# Substitutions in a three-helix minibinder against the enamine deaminase RidA

The target was the enamine deaminase RidA from an unclassified member of Syntrophus. The chosen site poses a mixed chemical problem: acidic side chains lie close to basic ones, an exposed leucine offers a small greasy patch, and a glycine-containing loop leaves little side chain to hold. A binder must therefore pair charges, cover the leucine and fit closely against the loop. Structures and binding effects alike were computed; nothing here was measured.

Target sequence: MREERMKNKEIVFPKGSNESSIFGIRVSQAREWLFIGGTVPRDANNVVVGKKDIQKQMTHVFDNLRDILLEGGFTMNDLVQLNVYLTDESHRPAYFELSRKIFLNNPVAQTVLVVRGLNDPDVLVEVDGTACIT

Starting binder sequence: DDDDLDELDDQLDEIYNRVAILKGRARHGEDVDEEEVEELIQEVQDLMDEYDEAKDDDDDGDDDSAKNLFNKMLAVLEEILKQLEDQ

Modelled complex:
């Protein structure tokens, strides 16, 4: 189990800062990496879920992310970096609230961007990332 | 039973980690016992049933996230079990 929690993963803050939103994750002695491509809120039939519903889309994106992690033999705690792409700045608060709940005890280095569009006009959120087992 | 649901959420996180680690062991060719897989399948099914009972007493809107996760964990474990039986 990962009871020993992050012996080889450490939060690194800027000098003179301890802001929780600005940090990096140092990984030492990595054994295996998973590079996760753009994950969108599509179901198993490749149909966009929750059209015009950012909450449903964010939930489904993280469901798909968990599926990829599980299939690869990685846990959510193995995530070290995420990039989040939103199509509307008004969606930021919803994403930050969800992210805070998911990563409360296991911070992940994240960048959240607002972009003009994604690969389908009905897709409101996309996430890619990297996981690492040490 | 909000306290029960919080306890179930903690159990879900723990069991997800156990399933993911077992998947990794199987992927790396580590020795995986068929009985270990069968026991974990039962634990996932039991927890899923407890979740369904607790959720149905509350708001039954679009709270499919846990159900999706349980189904995916079961699919992973059943695939591992089948590979062990076929090998």
């Amino acid at each position: 189990m990962r009871e020993e929690r992050m012996k080889n993963k450490e939060i690194v803050f800027p000098k003179g800062s301890n802001e929780s939103s600005i940090f990096g994750i140092r990984v030492s002695q990595a054994r295996e990496w998973l590079f996760i491509g753009g994950t969108v809120p599509r179901d198993a039939n490749n149909v966009v879920v929750g059209k015009k519903d950012i909450q449903k889309q964010m939930t489904h994106v993280f469901d798909n992310l968990r599926d990829i992690l599980l299939e690869g033999g990685f846990t959510m705690n193995d995530l070290v970096q995420l990039n989040v792409y939103l199509t509307d700045e008004s969606h930021r608060p919803a994403y930050f609230e969800l992210s805070r709940k998911i990563f409360l005890n296991n911070p992940v280095a994240q960048t959240v961007l607002v972009v003009r569009g994604l690969n389908d006009p009905d897709v409101l959120v996309e996430v890619d990332g990297t996981a690492c087992i040490t | 039973d909000d306290d029960d649901l919080d306890e179930l959420d903690d159990q879900l996180d723990e069991i997800y980690n156990r399933v993911a680690i077992l998947k990794g062991r199987a992927r790396h060719g580590e020795d995986v016992d068929e009985e270990e897989v069968e026991e974990l399948i039962q634990e996932v099914q039991d927890l899923m049933d407890e979740y369904d009972e607790a959720k149905d007493d509350d708001d039954d809107g679009d709270d499919d996230s846990a159900k999706n996760l349980f189904n995916k964990m079961l699919a992973v474990l059943e695939e591992i079990l089948k590979q062990l039986e076929d090998q």

In the starting model, helices 1 and 3 of the 87-residue binder faced the target. Helix 1 ran beside target residues L70 to T75 and reached E32; helix 3 lay near D63, D67 and L70. Each candidate below was compared with the parent sequence, meaning the best design so far.

## V19Y and S65T

This candidate carried two swaps. On helix 1, V19 rested against the target's L70; on helix 3, S65 hydrogen-bonded to the target's D63. The pair was predicted to impair binding severely, and the parent sequence was retained. The model gave no dependable placement for either new side chain. Tyrosine is much bulkier than valine and may not have fitted beside L70, but the two effects cannot be separated.

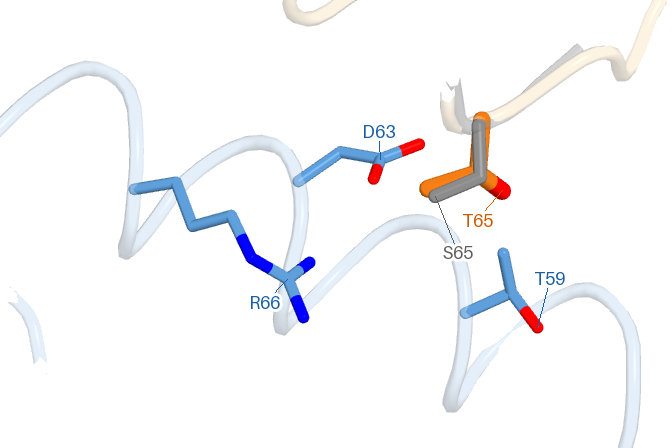
Close-up of S65T, the variant laid onto the earlier design's pose, with the old side chain in gray, the new one in orange and target residues T59, D63 and R66 in blue. Each close-up shows one of several predicted models, with close polar atoms joined by dashes; the text follows the consensus of the predictions, so the two can differ.

## Y16Q and R18L

Both swaps fell on helix 1. Y16 hydrogen-bonded to the backbone of the target's R66 and F74 and lay against L70 and T75, whereas R18 had no steady contact. Predicted affinity decreased greatly, so the parent sequence stood. The modelled complex lost its reliable arrangement. Glutamine is polar but lacks an aromatic ring, which probably left L70 less well covered; any part played by R18L remains unknown.

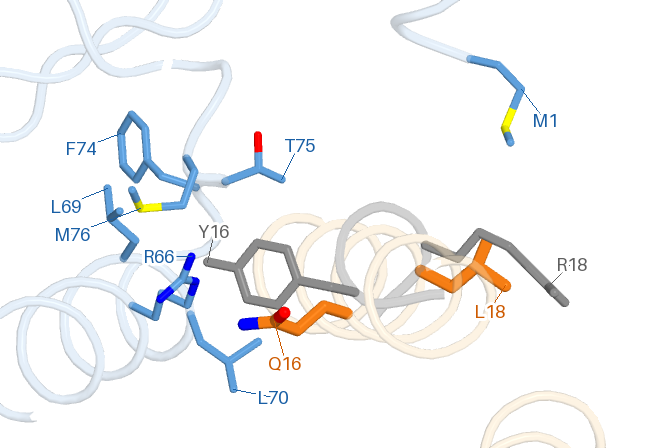
Close-up of Y16Q and R18L, with target residues M1, R66, L69, L70, F74, T75 and M76 drawn.

## N68R

N68, on helix 3, made no steady contact with the target, although acidic residues lay nearby. Replacing it with arginine was predicted to improve binding, and N68R was carried forward. R68 formed a salt bridge with the target's D67, hydrogen-bonded to N64 and lay against D63 and N64. Two other salt bridges disappeared, D62 with K56 and K72 with D67. The likely benefit was a positive charge placed among acids.

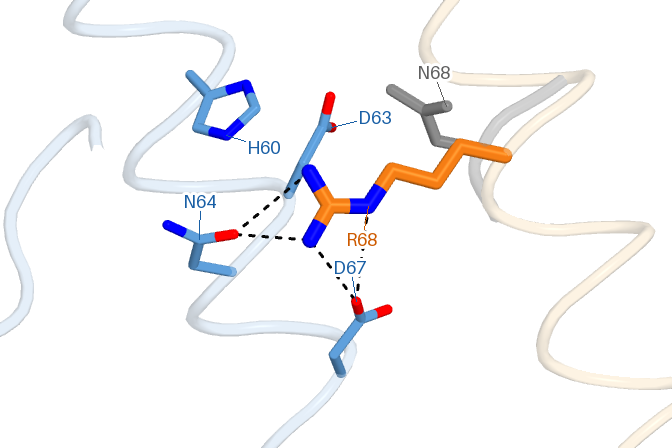
Close-up of N68R, with target residues H60, D63, N64 and D67 drawn.

## D64E

D64 sat in the loop before helix 3 and did not touch the target. Its swap to glutamate kept the negative charge and lengthened the side chain. The candidate came out behind in the prediction and was set aside. E64 made no contact either, but R68 no longer lay against D63 and N64, while K72 gained contact with E71. The loop may influence how helix 3 sits, though the contacts do not show how.

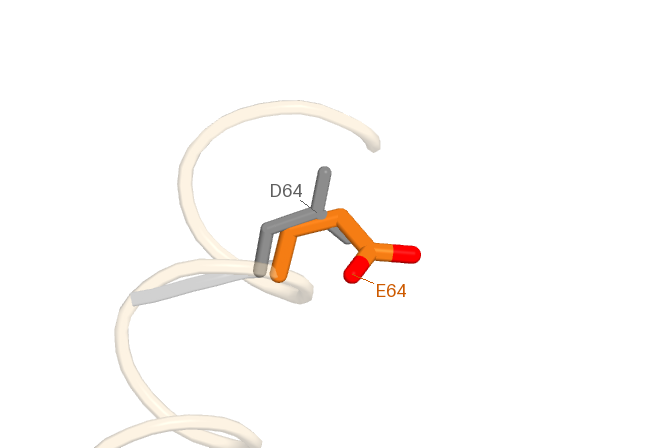
Close-up of D64E, the old binder laid onto the new pose, with no target residue close enough to be drawn.

## H28R and E79R

H28, at the end of helix 1, hydrogen-bonded to the target's E32. E79, on helix 3, had no steady contact. With both changed to arginine, the candidate was superior by the score and became the parent sequence. R28 formed a salt bridge with E32 and lay along it, while R79 formed one with E71. R27 gave up its own salt bridge with E32 and moved against G72. Added positive charge facing acidic residues plausibly helped, but the two arginines were not tested apart.

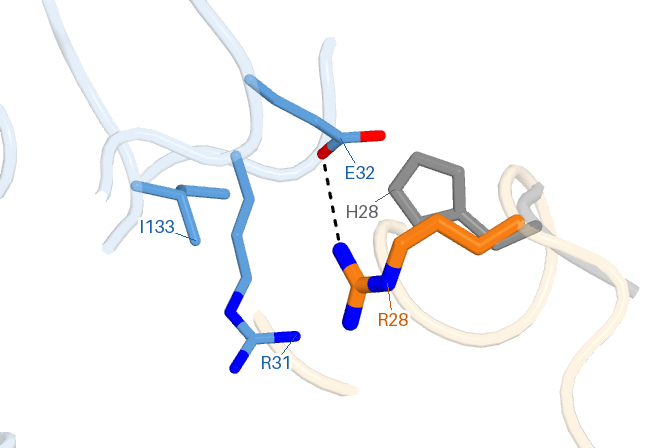
Close-up of H28R, with target residues R31, E32 and I133 drawn.

## A20K and R27H

On helix 1, A20 lay against the target's T75 and R27 against G72. This double swap was predicted to impair binding by a wide margin, and the parent sequence remained in place. No trustworthy pose emerged for K20 or H27. A long, charged lysine may have been too large for the space held by alanine, although the contribution of R27H was not isolated.

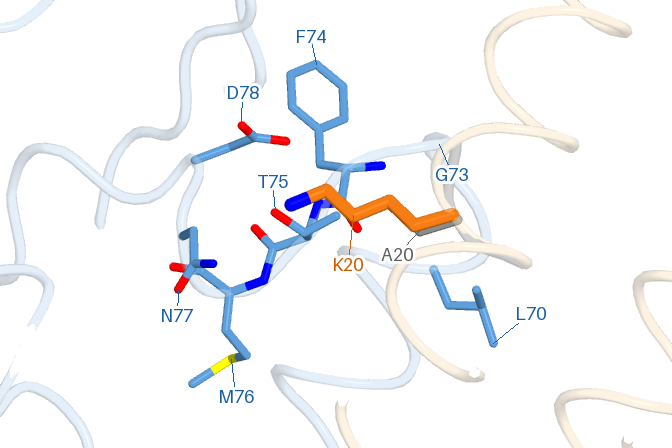
Close-up of A20K, the variant laid onto the earlier design's pose, with target residues L70, G73, F74, T75, M76, N77 and D78 drawn.

## R28K and M73Q

R28 held the target's E32 through a salt bridge, and M73 on helix 3 made only light contact with L70. Both were swapped, for lysine and glutamine respectively. By the score this candidate was far inferior, and it was not kept. The model could not place the new residues with confidence. Because lysine preserves the positive charge, loss of charge at position 28 cannot be the explanation; polar glutamine near L70 is one possible cause.

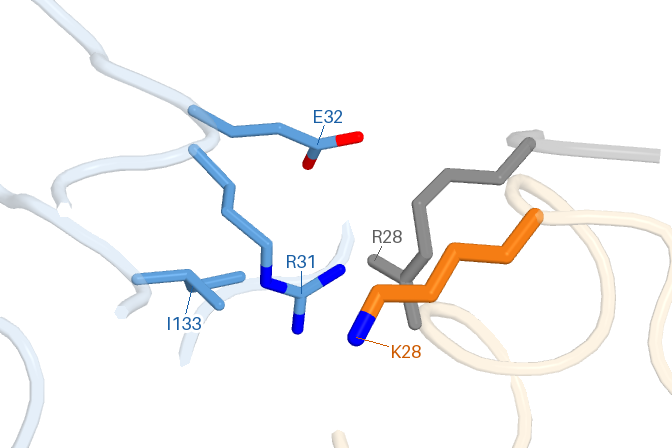
Close-up of R28K, with target residues R31, E32 and I133 drawn.

## D60P

D60 lay in the loop before helix 3, away from the target. Proline there removed a negative charge and stiffened the chain. The prediction barely moved, and the parent sequence was kept. P60 likewise touched nothing on the target, which fits the neutral result.

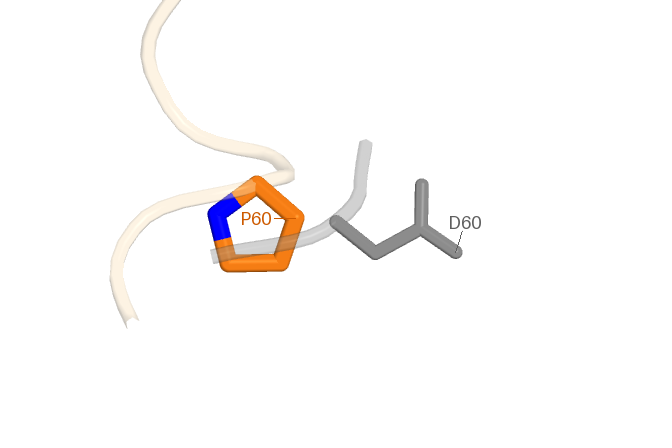
Close-up of D60P, with no target residue close enough to be drawn.

## A20L

Here A20, the helix 1 residue against the target's T75, was changed alone, to leucine. Predicted affinity decreased sharply, and the swap was rejected. The pose became unreliable. Since leucine is uncharged, charge cannot account for the loss; its extra bulk is the likelier problem.

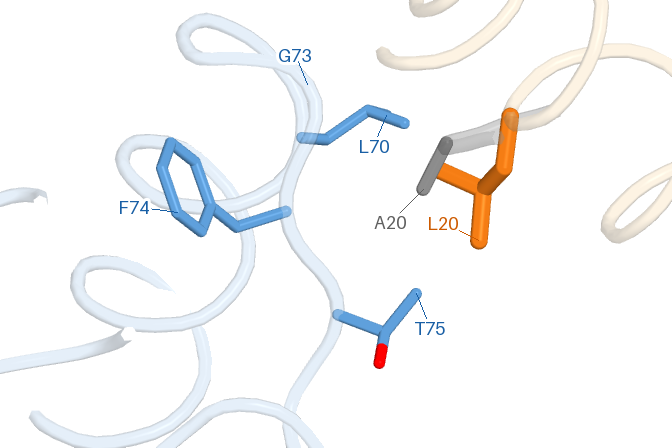
Close-up of A20L, with target residues L70, G73, F74 and T75 drawn.

## R68Y and V76Y

R68 bridged to the target's D67, hydrogen-bonded to N64 and lay against D63 and N64; V76, also on helix 3, covered part of L70. Two tyrosines replaced them. The candidate was predicted to bind far less well, leaving the parent sequence unchanged. Y68 made only slight contact with D67, and Y76 found no steady partner. Elsewhere, K72 bridged to D67 and K23 hydrogen-bonded to the backbone of E71, but R79 lost its salt bridge with E71. Tyrosine lacks arginine's positive charge, which probably mattered at position 68.

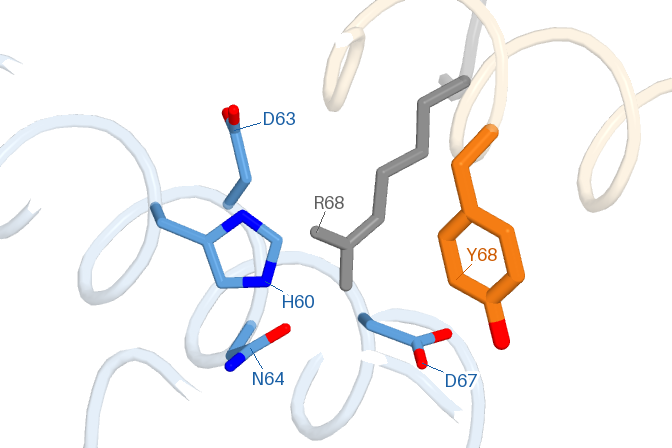
Close-up of R68Y, with target residues H60, D63, N64 and D67 drawn.

## N17S and K23H

N17 lay against the target's T75, and K23 against E71 and G73, both from helix 1. Their joint swap to serine and histidine left predicted affinity essentially level, so the parent sequence was retained. S17 touched T75 only lightly. H23 kept the contacts with E71 and G73 and added a hydrogen bond to the backbone of L70, which may have offset the weaker contact at position 17.

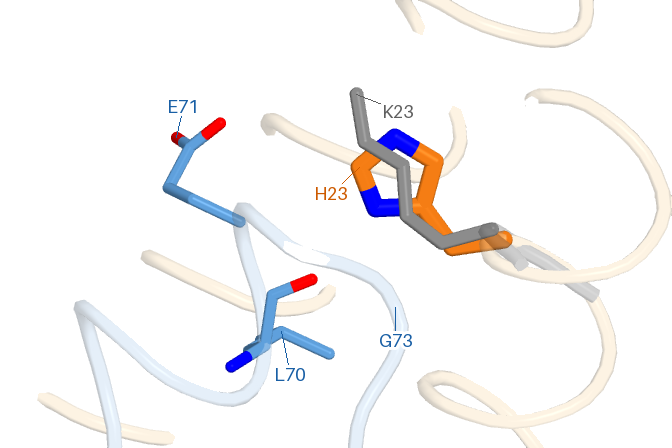
Close-up of K23H, with target residues L70, E71 and G73 drawn.

## R27Y

R27, on helix 1, lay against the target's G72. Tyrosine in its place made no clear difference to predicted binding, and it was not adopted. Y27 rested on the same glycine. Glycine offers no side chain to pair with, so either residue could plausibly serve as a cover.

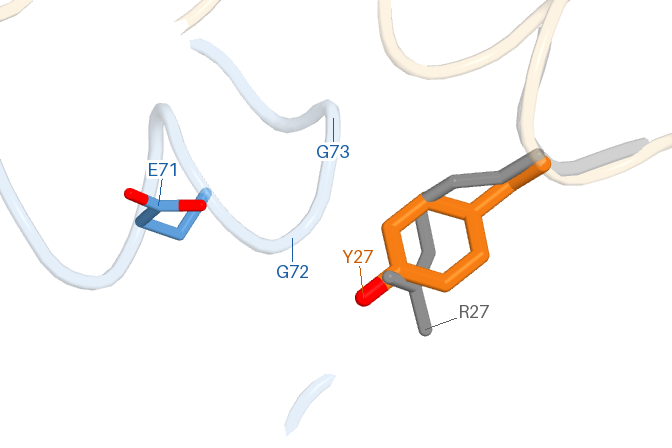
Close-up of R27Y, with target residues E71, G72 and G73 drawn.

## A20G and D52E

A20 lay against the target's T75, while D52, on helix 2, was clear of the interface. The swaps to glycine and glutamate were tried together. This candidate came out ahead in the prediction and became the new parent sequence. G20 made only faint contacts with L70, G73, F74 and T75; E52 made none. Around them, Y16 gained contact with M76, L69 with R66, and R27 exchanged G72 for a salt bridge with E32. Less bulk at position 20 may have allowed a better fit, but D52E was never tested separately.

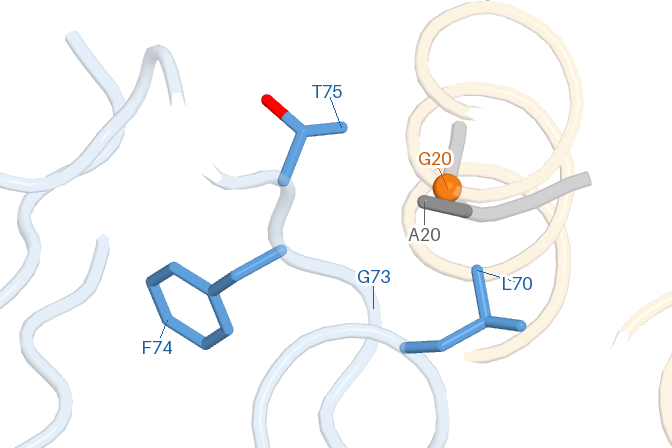
Close-up of A20G, with target residues L70, G73, F74 and T75 drawn.

## K23L and R68K

K23 lay against the target's E71 and G73. R68 bridged to D67, hydrogen-bonded to N64 and touched D63. With leucine and lysine in their places, the candidate was inferior by the score, and the parent sequence stood. L23 kept both its neighbors, whereas K68 retained only a slight contact, with H60. K72 took up a salt bridge with D67, but R27 lost its bridge to E32. Lysine's charge alone apparently did not replace arginine's several contacts, though K23L may also have contributed.

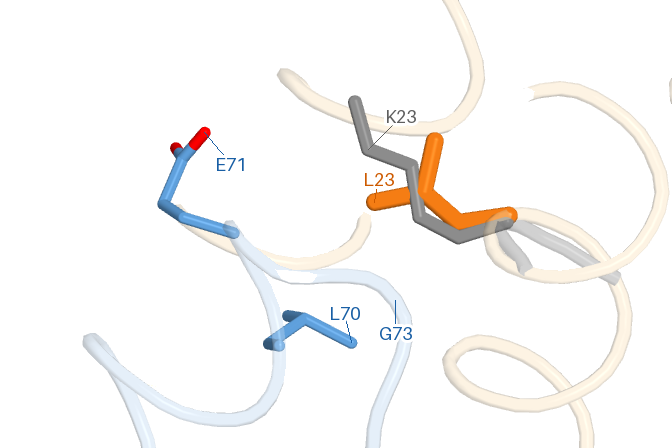
Close-up of K23L, with target residues L70, E71 and G73 drawn.

## I21R

I21, on helix 1, only grazed the target's T75. Changing it to arginine was predicted to impair binding severely, and the parent sequence was kept. R21 still grazed T75, but R68 lost its links to N64 and D67, and L69 its contact with R66. A charged side chain seems poorly suited to this position, perhaps because it disturbed the way the helices sat.

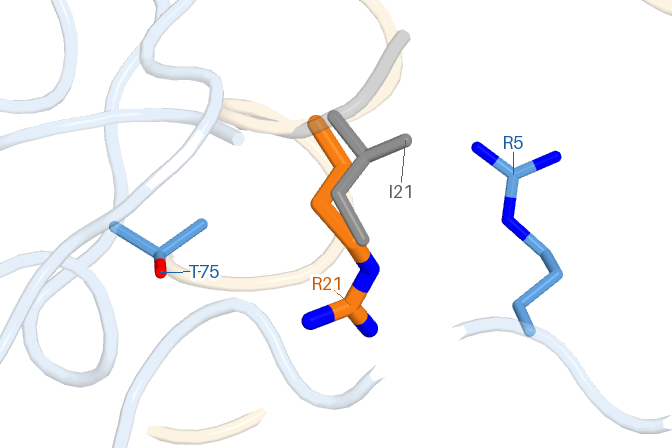
Close-up of I21R, with target residues R5 and T75 drawn.

## K72S and D86A

K72, on helix 3, lay against the target's D67 and E71 and bridged to E71; D86, near the end of that helix, touched nothing. Swapped to serine and alanine, they gave a prediction about equal to that of the parent sequence, which was retained. S72 hydrogen-bonded to D67, and A86 made no contact. That polar contact may have partly compensated for the lost charge pair.

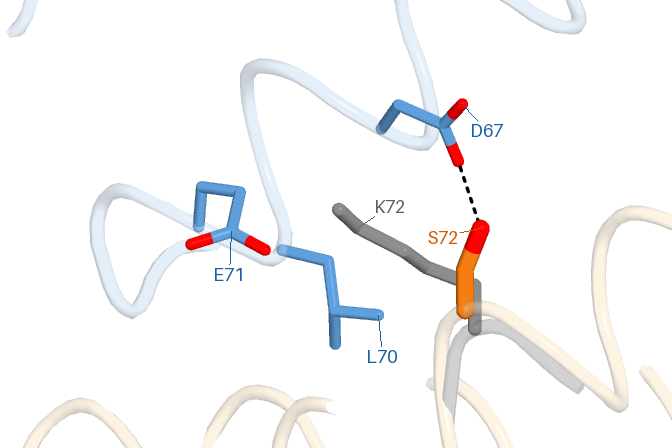
Close-up of K72S, with target residues D67, L70 and E71 drawn.

## D63N and R68S

The binder's own D63, a loop residue, had no steady contact, while R68 engaged the target's D63, N64 and D67. The swaps to asparagine and serine lowered predicted affinity, and neither was carried forward. N63 and S68 both lacked steady contacts. K72 shifted its salt bridge from E71 to D67, evidently without full compensation. Serine is short and uncharged, a plausible reason for the loss.

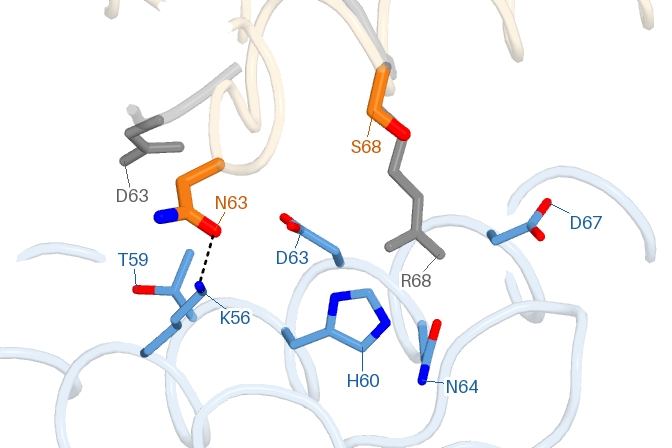
Close-up of R68S and D63N, with target residues K56, T59, H60, D63, N64 and D67 drawn.

## G61M and K72S

K72S was tried again, now beside G61M in the loop before helix 3. G61 did not contact the target; K72 still engaged D67 and E71. Predicted binding was again almost unchanged, and the parent sequence stayed. M61 reached no target residue, and S72 again hydrogen-bonded to D67, consistent with some tolerance at position 72.

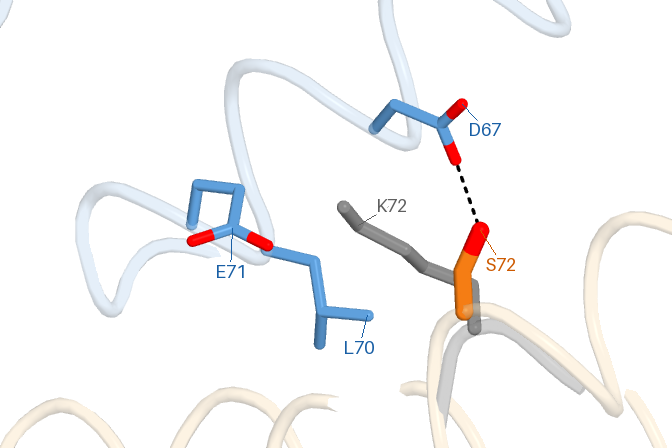
Close-up of K72S, with target residues D67, L70 and E71 drawn.

## Y16W and R28G

Y16 hydrogen-bonded to the backbone of the target's R66 and lay against R66, L70, T75 and M76. R28 bridged to E32, though it also sat near the like-charged R31. Tryptophan and glycine replaced them. The candidate fell far behind in the prediction and was discarded, with no dependable pose for either residue. Tryptophan keeps an aromatic surface but is larger than tyrosine, and glycine removes the charge facing E32; either could have contributed.

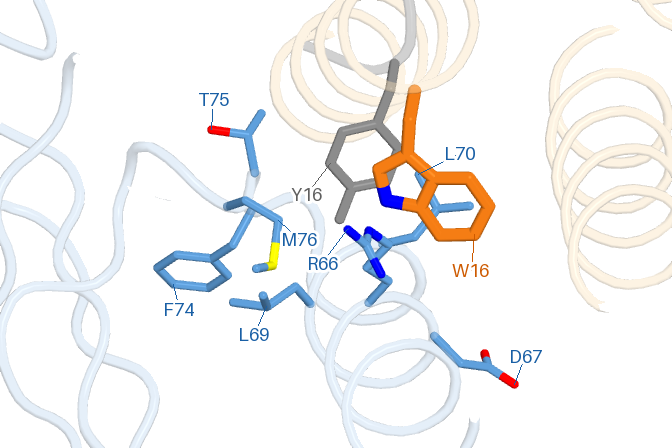
Close-up of Y16W, with target residues R66, D67, L69, L70, F74, T75 and M76 drawn.

## The resulting design

The best design overall carried N68R, H28R, E79R, A20G and D52E, and was predicted to bind far better than the starting sequence.

Final binder sequence: DDDDLDELDDQLDEIYNRVGILKGRARRGEDVDEEEVEELIQEVQDLMDEYEEAKDDDDDGDDDSAKRLFNKMLAVLERILKQLEDQ

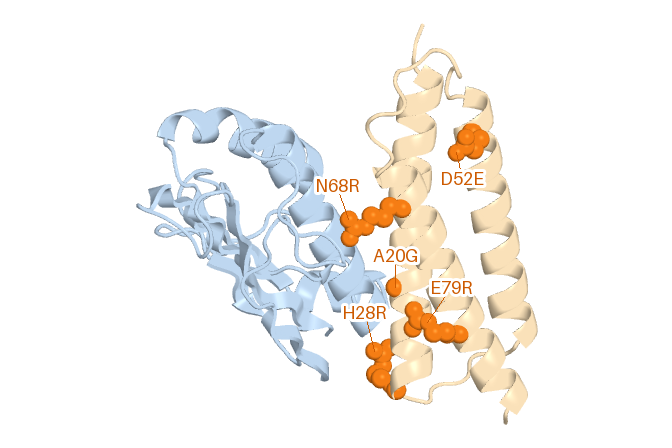
The whole final complex, with the target in pale blue, the binder in pale orange and the side chains that differ from the start shown as orange spheres.

## What this target wants from a binder

The predictions favored positive charge aimed at the target's acidic residues. The clearest case was position 68, where arginine alone improved the prediction by engaging D63, N64 and D67; tyrosine, lysine and serine all accompanied losses, each beside a second swap. Arginines at 28 and 79, facing E32 and E71, arrived together in an improved candidate, so their shares are unknown.

Around L70, the final model used Y16, V19, M73 and V76. Tyrosine at 16 was the safest choice, since candidates with glutamine or tryptophan fared much worse, though never alone. The larger or more polar replacements at 19, 73 and 76 also appeared only in failing pairs, so caution there is reasonable but unproven.

Position 20, beside T75, called for a very small residue. Leucine alone was strongly unfavorable, lysine failed in a pair, and glycine appeared in an improved pair. Arginine at 21 was also best avoided.

Other positions seemed more forgiving. Position 27 accepted tyrosine, position 72 accepted serine in two pairs, and histidine at 23 with serine at 17 changed little. Loop residues without target contacts still deserved care: D60P was neutral, but D64E was unfavorable. Overall, the predictions favor arginine opposite the acids, a tyrosine and modest hydrophobic side chains over L70, and minimal bulk beside T75.